The surface we study here holds a phenylalanine that is the only aromatic residue in its whole protein. The target is a DUF2564 family protein from Anaerobacillus, and the binder is a nanobody, a single antibody domain that meets its target mostly through three loops, CDR1, CDR2 and CDR3. Structures and binding changes alike are computed predictions, and no experiment has confirmed them.

Target sequence: MGSIPVEQAMLAIQQAKVAIQQGLKRTDSEQFSAVEKQLQQALQIIDDAKQKSSANEGQLLEQANVAVLDTIEQLQQTKLPPNLQNG

Starting nanobody: QVQLQESGGGLVQAGGSLRLSCAASGRIFENYIMGWFRQAPGTEREFVAAIRLYRGTTYYADSVKGRFTISIDKAKNTVYLQMNSLKPEDTAVYYCAASSRRDFDDDDSYWGQGTQVTVSS

A model of the two together, with the target as the first chain:
Amino acid sequence: MGSIPVEQAMLAIQQAKVAIQQGLKRTDSEQFSAVEKQLQQALQIIDDAKQKSSANEGQLLEQANVAVLDTIEQLQQTKLPPNLQNG
Amino acid sequence: QVQLQESGGGLVQAGGSLRLSCAASGRIFENYIMGWFRQAPGTEREFVAAIRLYRGTTYYADSVKGRFTISIDKAKNTVYLQMNSLKPEDTAVYYCAASSRRDFDDDDSYWGQGTQVTVSS
Repeated sequence: MGSIPVEQAMLAIQQAKVAIQQGLKRTDSEQFSAVEKQLQQALQIIDDAKQKSSANEGQLLEQANVAVLDTIEQLQQTKLPPNLQNG
Repeated sequence: QVQLQESGGGLVQAGGSLRLSCAASGRIFENYIMGWFRQAPGTEREFVAAIRLYRGTTYYADSVKGRFTISIDKAKNTVYLQMNSLKPEDTAVYYCAASSRRDFDDDDSYWGQGTQVTVSS
């Protein structure tokens, strides 16, 4: 296993991927928001850990950071695109 | 936790150009989307343009496509709106916004105080 920040990131990613596979949308707003918040919390914990990490830990934390960011982008593509926000 | 400071507004003749800047400070994460909204007197605030900090995907309102360009300087945490071919109907207060969500409609959204753009004929 990795450090606690990496383990928390993997959990948030797994939950988000299950939600995406199940077709979760913005209209399921409590579950969607909970998944988004867990991913954001993982970014925050990784950022905090990176400030105190060794070089080896820093690389692992950065890999987790990118995985969380990719997952957020994937999750947010399952809801209405911004061009429907009326411009 | 996040503060936004707009600049670059002013008075310009129709057909002219302006560039707005929005400097962000505080704790900014790469999942954020930043953008611009505008509001003219007697109207509702409307979306103008947005950019994702992660990979730079952009979004534009139909009314500004082809005339406005949004961009980001990640090193300065600053978002720019280049406004070309300005029309009198572009006159408004322009607000910078940042959010972890695309709809900018929750407690995780941050807003600047706005900068006036006035386009005279």

Residues are numbered sequentially along each chain as shown, not by an antibody scheme. The phenylalanine is Phe32, on a helix that also offers Glu36, Gln40, Leu43 and the acidic pair Asp47 and Asp48. A second helix presents Leu69, Asp70, Glu73 and Gln76. Beyond it come Pro81 and Pro82, then a short strand, Asn83 to Gln85. The site is therefore greasy in patches, acidic in others, and rich in glutamine. Each variant below is compared with the reference, meaning the best design so far.

Note on Y54Q, in CDR2: predicted binding goes down, by a wide margin, and the reference stays. In the reference, the binder's Tyr54 packs on the target's Leu69 and Asp70 and hydrogen-bonds to Asp70. The model finds no reliable placement for Gln54. Glutamine is polar but has no aromatic ring, so the likely loss is the ring's packing on Leu69.

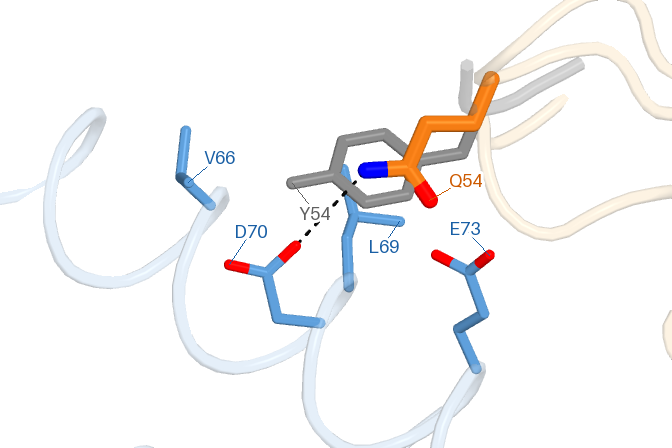
Close-up of Y54Q, with the old side chain gray, the new one orange and the target's Val66, Leu69, Asp70 and Glu73 blue. In every panel, a dashed line is a polar contact in that particular model; the text counts only contacts that most of the models share.

On the matter of N31F, in CDR1, predicted binding suffers badly, and the reference is unchanged. The binder's Asn31 hydrogen-bonds to the target's Gln40 and packs on Leu43 and Ile72. Phe31 has greasy neighbors available, yet the model cannot place it with confidence. Phenylalanine is bulkier and cannot make the hydrogen bond to Gln40, which probably accounts for the drop.

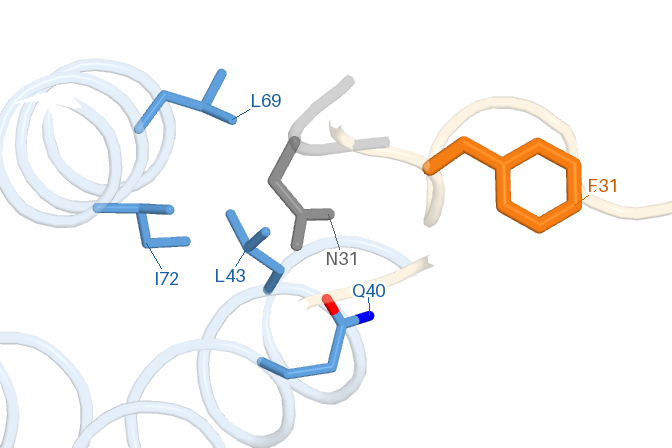
Close-up of N31F, laid onto the earlier design's pose, with the target's Gln40, Leu43, Leu69 and Ile72.

For R27H in CDR1 together with Y54L in CDR2, the predicted change in binding is a decrease, again a large one, so the reference holds. The binder's Arg27 forms salt bridges with the target's Asp47 and Asp48, while Tyr54 makes the contacts described above. Neither new residue has a dependable pose. Histidine carries less positive charge than arginine, and leucine has neither ring nor hydroxyl. Either loss could matter, and the pair cannot tell us which does.

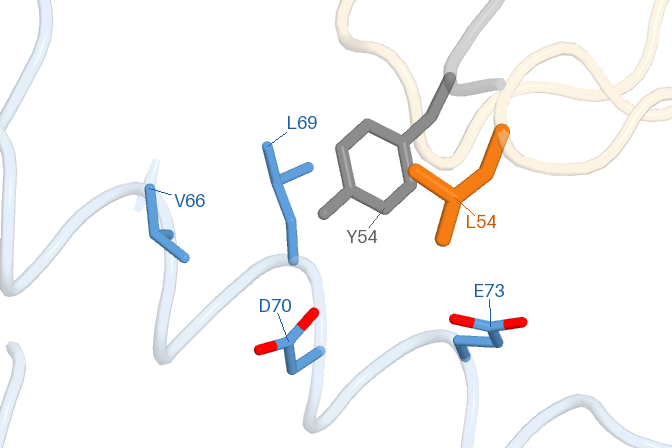
Close-up of Y54L, with the target's Val66, Leu69, Asp70 and Glu73.

Let's talk about R102M, in CDR3. It leaves predicted binding to the target about where it was, and the reference is kept. The binder's Arg102 packs on the target's Gln76 and Pro81, and its side chain hydrogen-bonds to the backbone of Gln76, Lys79 and Leu80. Met102 keeps only the packing on Gln76. The pose shifts: the binder's Ser100 gains hydrogen bonds to Gln40, while Asn31 loses its own. The gains may offset the losses, which suggests that a charge at position 102 is not essential.

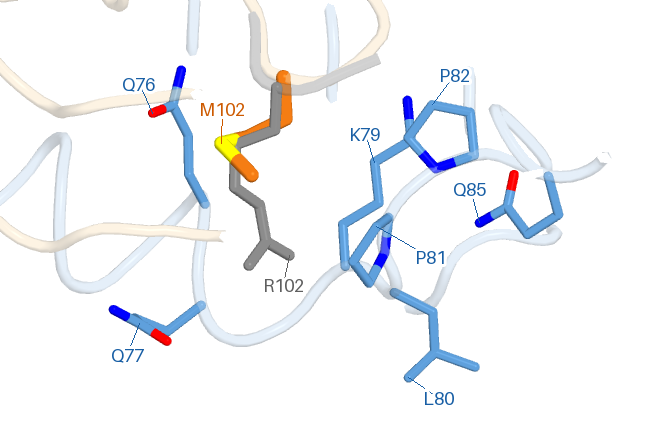
Close-up of R102M, with the target's Gln76, Gln77, Lys79, Leu80, Pro81, Pro82 and Gln85.

According to the structural model, T57G in CDR2 with D103A in CDR3 increases binding to the target, and this variant becomes the reference. The binder's Thr57 has only a slight contact with the target's Glu73, and Gly57 has none that lasts. Asp103 gives up a salt bridge with the target's Arg26, leaving Ala103 lightly touching Asn83 and Gln85. The binder's Arg101 now packs on Ser33. On paper this looks like a loss, so the contacts do not explain the gain, nor can it be assigned to either substitution.

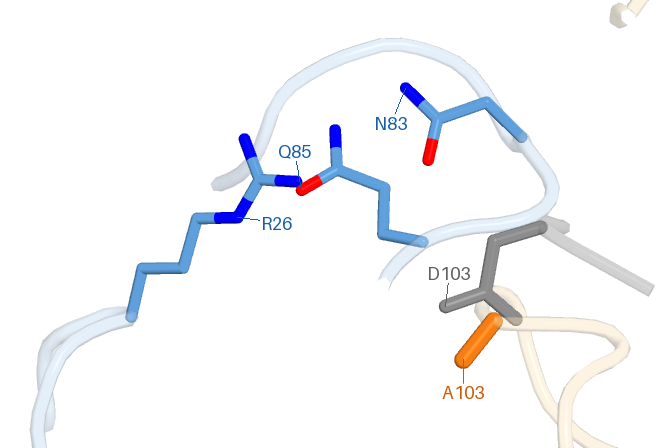
Close-up of D103A, with the target's Arg26, Asn83 and Gln85.

Our model suggests that Y32N in CDR1 with S100D in CDR3 severely hinders recognition of the target, and the reference remains. The binder's Tyr32 makes only a slight contact with the target's Gln40. Ser100 packs on that same Gln40, and its backbone hydrogen-bonds to Gln76. With both changed, neither residue is placed reliably. The new negative charge at position 100 is one plausible cost, but the lost tyrosine ring is another.

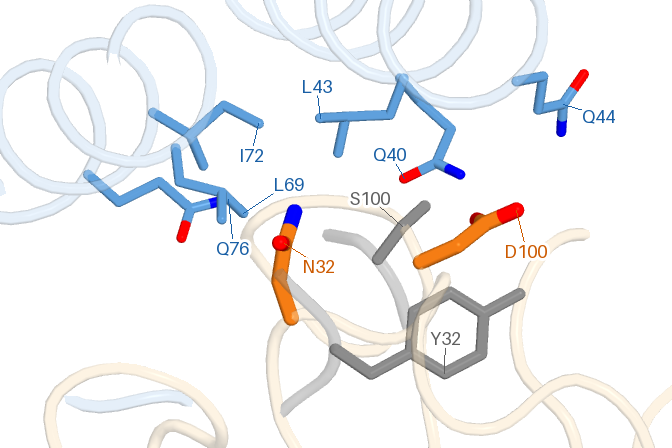
Close-up of S100D and Y32N, laid onto the earlier design's pose, with the target's Gln40, Leu43, Gln44, Leu69, Ile72 and Gln76.

Note on Y54I in CDR2 with D108G in CDR3: predicted binding goes down sharply, and we keep the reference. The binder's Asp108 only grazes the target's Lys37, whereas Tyr54 still packs on Leu69 and Asp70 and hydrogen-bonds to Asp70. The model is unsure of both replacements. Isoleucine is greasy enough for Leu69 but lacks the ring and the hydroxyl, a reading that also fits glutamine and leucine at this position. The second substitution leaves some doubt.

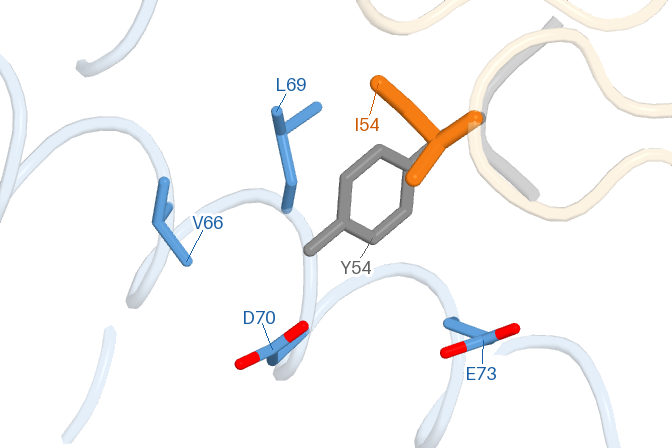
Close-up of Y54I, laid onto the earlier design's pose, with the target's Val66, Leu69, Asp70 and Glu73.

On the matter of I33Q in CDR1 with R101Y in CDR3, predicted binding suffers heavily, and the reference stands. The binder's Ile33 is a minor neighbor of the target's Gln76 and Pro82. Arg101 does far more: it pairs with Glu36 in a salt bridge and hydrogen-bonds to Ser33. Neither Gln33 nor Tyr101 settles into a trustworthy position. Tyrosine has no positive charge to offer Glu36, a likely part of the problem, though I33Q may contribute.

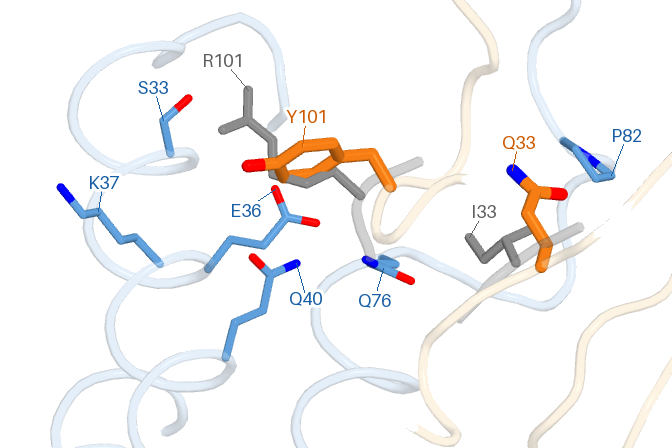
Close-up of R101Y and I33Q, with the target's Ser33, Glu36, Lys37, Gln40, Gln76 and Pro82.

For R55I with Y59N, both in CDR2, the predicted change in binding is a decrease, plain rather than drastic, and the reference stays. The binder's Arg55 bridges the target's Asp70 and Glu73, and Ile55 merely packs on Glu73. Tyr59 packs on Pro81 and Pro82, but Asn59 moves to Leu84 as the pose shifts. The binder's framework residues Phe37 and Arg45 also lose contacts with the strand. Lost charge pairing and lost aromatic packing are both reasonable suspects.

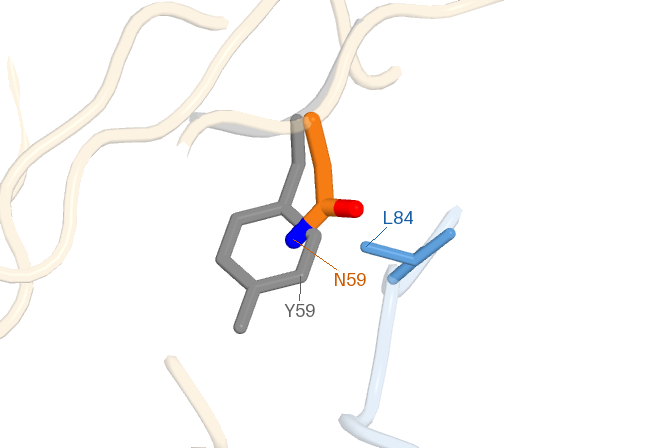
Close-up of Y59N, with the old binder laid onto the new pose, and the target's Leu84.

Let's talk about D106R with S109G, both in CDR3. The pair improves predicted binding to the target and becomes the new reference. Neither the binder's Asp106 nor its Ser109 holds a steady contact beforehand. Arg106 lightly touches the target's Leu84, Gln85 and Asn86, while Gly109 still touches nothing steadily. Nearby, the binder's Phe104 gains packing on Leu84 and a backbone-to-backbone hydrogen bond with Gln85. Arginine's longer side chain may help CDR3 reach the strand, but the two substitutions are not separated.

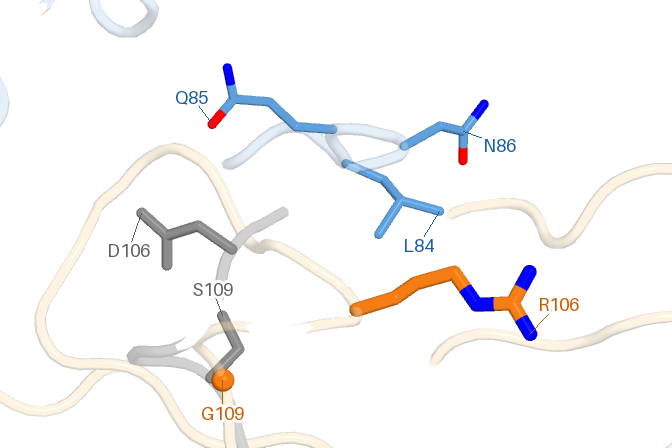
Close-up of D106R and S109G, with the old binder laid onto the new pose, and the target's Leu84, Gln85 and Asn86.

According to the structural model, R101T, in CDR3, greatly decreases binding to the target, and the reference is retained. This variant tests position 101 alone. The binder's Arg101 packs on the target's Glu36 and forms a salt bridge with it, while Thr101 keeps only the packing. Threonine is short and uncharged, so the missing salt bridge is the natural explanation.

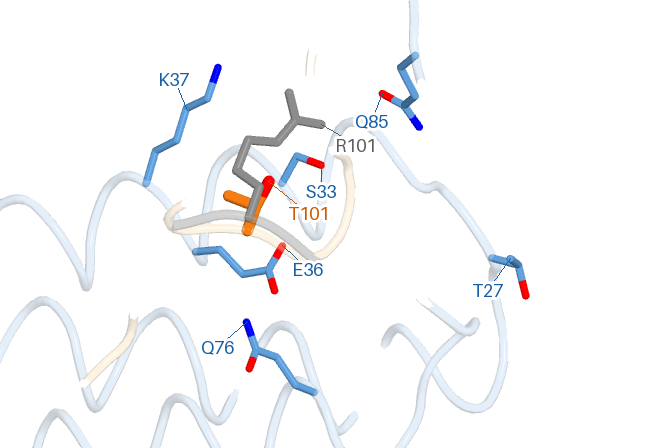
Close-up of R101T, with the target's Thr27, Ser33, Glu36, Lys37, Gln76 and Gln85.

Our model suggests that R52N with Y59T, both in CDR2, strongly hinders recognition of the target, so the reference does not move. The binder's Arg52 packs on the target's Gln76 and Thr78 and hydrogen-bonds to Gln76. Tyr59 packs across Thr78, Leu80, Pro81 and Pro82. Both replacements are smaller, and neither has a convincing pose. Lost reach and lost aromatic surface probably both count, in unknown shares.

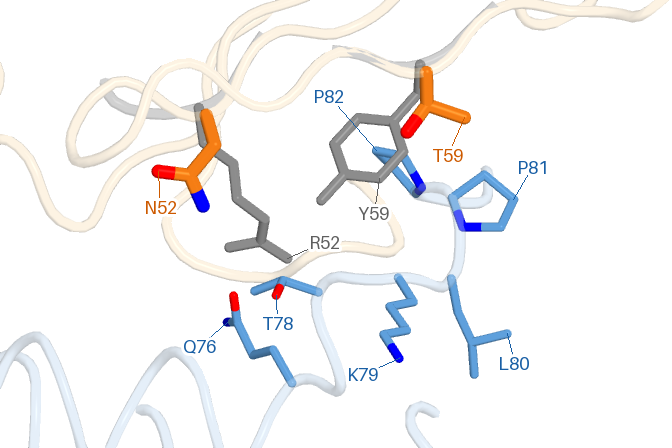
Close-up of Y59T and R52N, laid onto the earlier design's pose, with the target's Gln76, Thr78, Lys79, Leu80, Pro81 and Pro82.

Note on R101T with A103I, both in CDR3: predicted binding goes down, by a plain margin, and the reference persists. Thr101 now makes only light contact with the target's Glu36 and Gln76, without the salt bridge. The binder's Ala103 had packed on Gln85, and the larger Ile103 just brushes Asn83 and Asn86. The missing charge at 101 is again the likeliest cause, while the effect of A103I remains unclear.

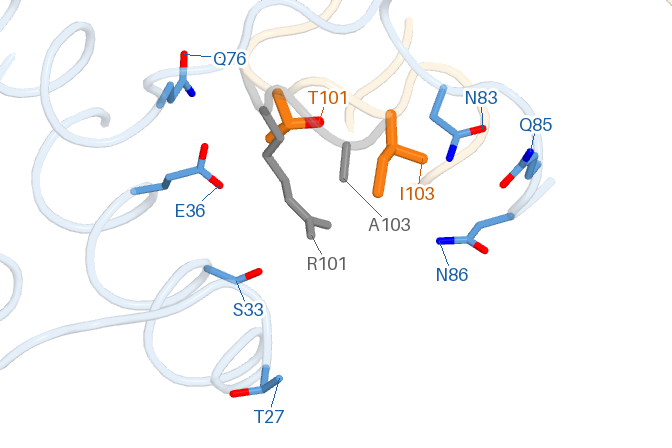
Close-up of R101T and A103I, with the target's Thr27, Ser33, Glu36, Gln76, Asn83, Gln85 and Asn86.

On the matter of F29L in CDR1 with R55G in CDR2, predicted binding suffers greatly, and the reference holds. Leu29 packs on the same target residues as Phe29 did: Leu43, Gln44 and Asp47. Gly55, by contrast, has no side chain to replace the salt bridges of the binder's Arg55 with Asp70 and Glu73. That makes R55G the easier loss to explain, though the smaller, non-aromatic Leu29 may also cost something.

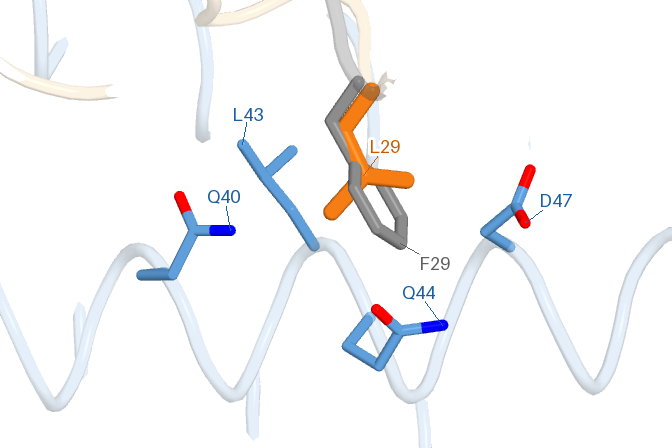
Close-up of F29L, with the target's Gln40, Leu43, Gln44 and Asp47.

For F29A in CDR1 with R101A in CDR3, the predicted change in binding is a large decrease, and the reference is untouched. Alanine removes most of the binder's Phe29, which packs on the target's Leu43, Gln44 and Asp47, and all of Arg101's charge opposite Glu36. Neither alanine is positioned with confidence. Both cuts plausibly hurt, and this variant cannot rank them.

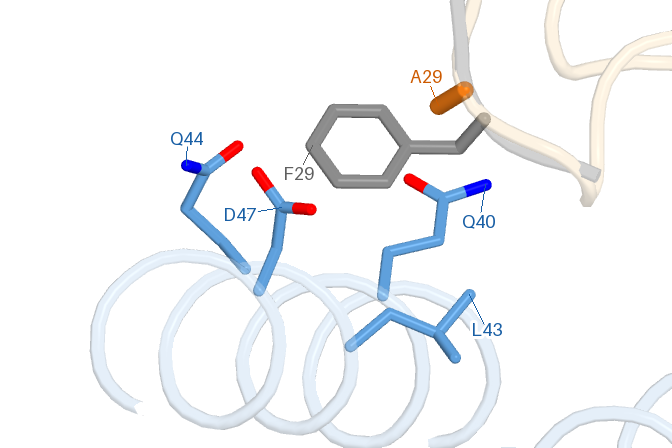
Close-up of F29A, with the target's Gln40, Leu43, Gln44 and Asp47.

Let's talk about Y59W in CDR2 with D105S in CDR3. The pair markedly hurts predicted binding to the target, so the reference stays. Trp59 still packs on the target's Pro81 and Pro82 but loses Thr78, and its side-chain hydrogen bond moves from the backbone of Thr78 to that of Leu80. Residue 105 has the same light contacts before and after. Tryptophan's extra bulk may fit poorly here, though the contacts hardly explain so large a drop.

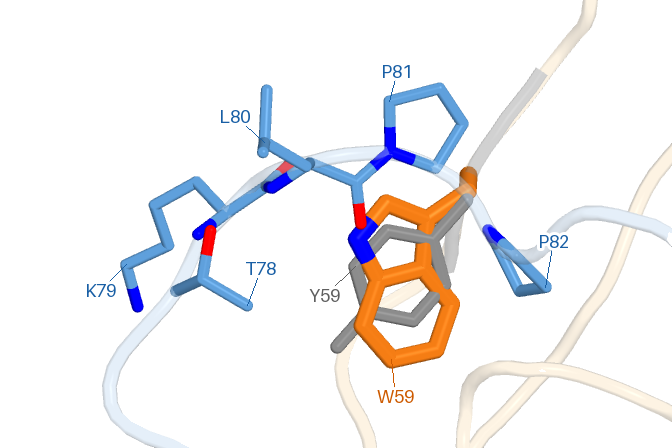
Close-up of Y59W, with the target's Thr78, Lys79, Leu80, Pro81 and Pro82.

According to the structural model, R102L, in CDR3, increases binding to the target and becomes the reference. The binder's Arg102 had packed on the target's Gln76 and Leu80, with a side-chain hydrogen bond to the backbone of Gln76. Leu102 gives up that bond and packs on Arg26, Phe32, Gln76 and Pro82. The residue's own backbone bonds to Glu36 and Asn83 survive. A nonpolar side chain likely suits Phe32 and Pro82 better than a charged one.

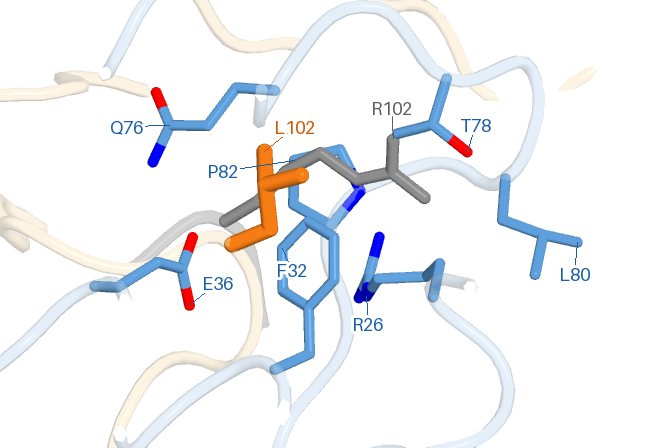
Close-up of R102L, with the target's Arg26, Phe32, Glu36, Gln76, Thr78, Leu80 and Pro82.

Our model suggests that Y32F in CDR1 with R52K in CDR2 does not noticeably affect recognition of the target, and the reference is kept. Phe32 of the binder has the same slight contact with the target's Gln40 as Tyr32 had. Lys52 gains a salt bridge with Glu73 and a hydrogen bond to Gln76, but the binder's Arg55 loses its own salt bridge with Glu73. One positive charge seems to stand in for another.

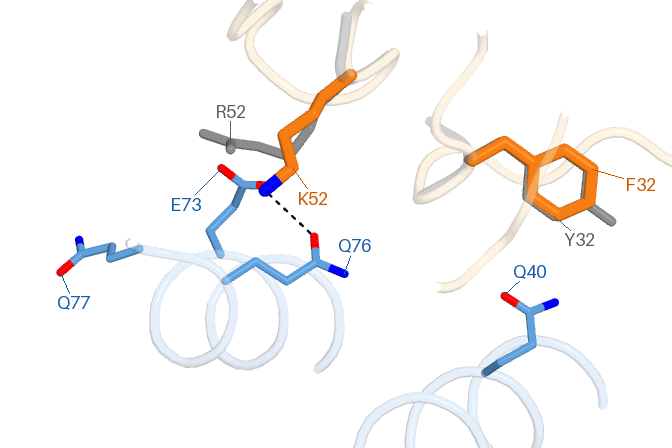
Close-up of R52K and Y32F, with the target's Gln40, Glu73, Gln76 and Gln77.

The best design overall is thus the R102L variant, which also carries T57G, D103A, D106R and S109G. It is predicted to bind far better than the starting nanobody.

Final design: QVQLQESGGGLVQAGGSLRLSCAASGRIFENYIMGWFRQAPGTEREFVAAIRLYRGGTYYADSVKGRFTISIDKAKNTVYLQMNSLKPEDTAVYYCAASSRLAFDRDDGYWGQGTQVTVSS

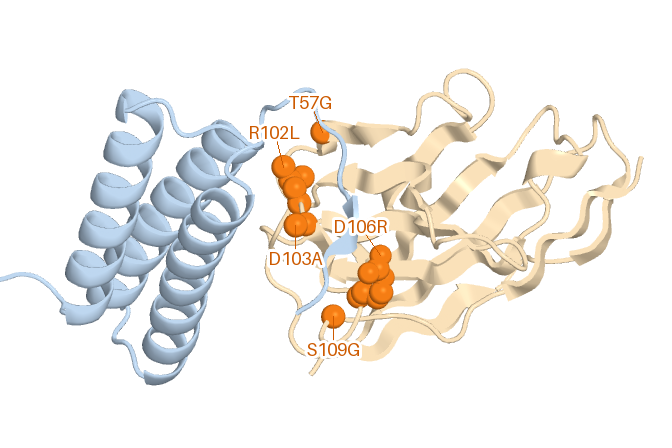
The whole final complex, with the target pale blue, the binder pale orange and the side chains that differ from the start as orange spheres.

What does this target want from a binder? The predictions favor Tyr at 54, over Leu69 and Asp70: glutamine fails there alone, and leucine and isoleucine fail in company. They favor Arg at 101, near Ser33 and Glu36, since every replacement tried lowers predicted binding, including threonine alone. Asn31 suits Gln40 better than a bulky phenylalanine does.

At 102, beside Phe32 and Pro82, a nonpolar side chain is enough: leucine helps, and methionine is neutral in an earlier reference. Other preferences rest on paired substitutions, so hold them more loosely. These are Phe29 against Leu43, Arg27 and Arg55 facing the acidic residues, and Tyr59 along the prolines. Position 52 seems to accept lysine as well as arginine. Small residues at 57, 103 and 109 and arginine at 106 come with gains, but their separate shares are unknown.

What to avoid, then, is trimming the aromatic residues of CDR1 and CDR2, removing positive charge that faces the target's acids, and assuming that every salt bridge is worth keeping. The one between the binder's Asp103 and the target's Arg26 disappears in a variant that is predicted to bind better.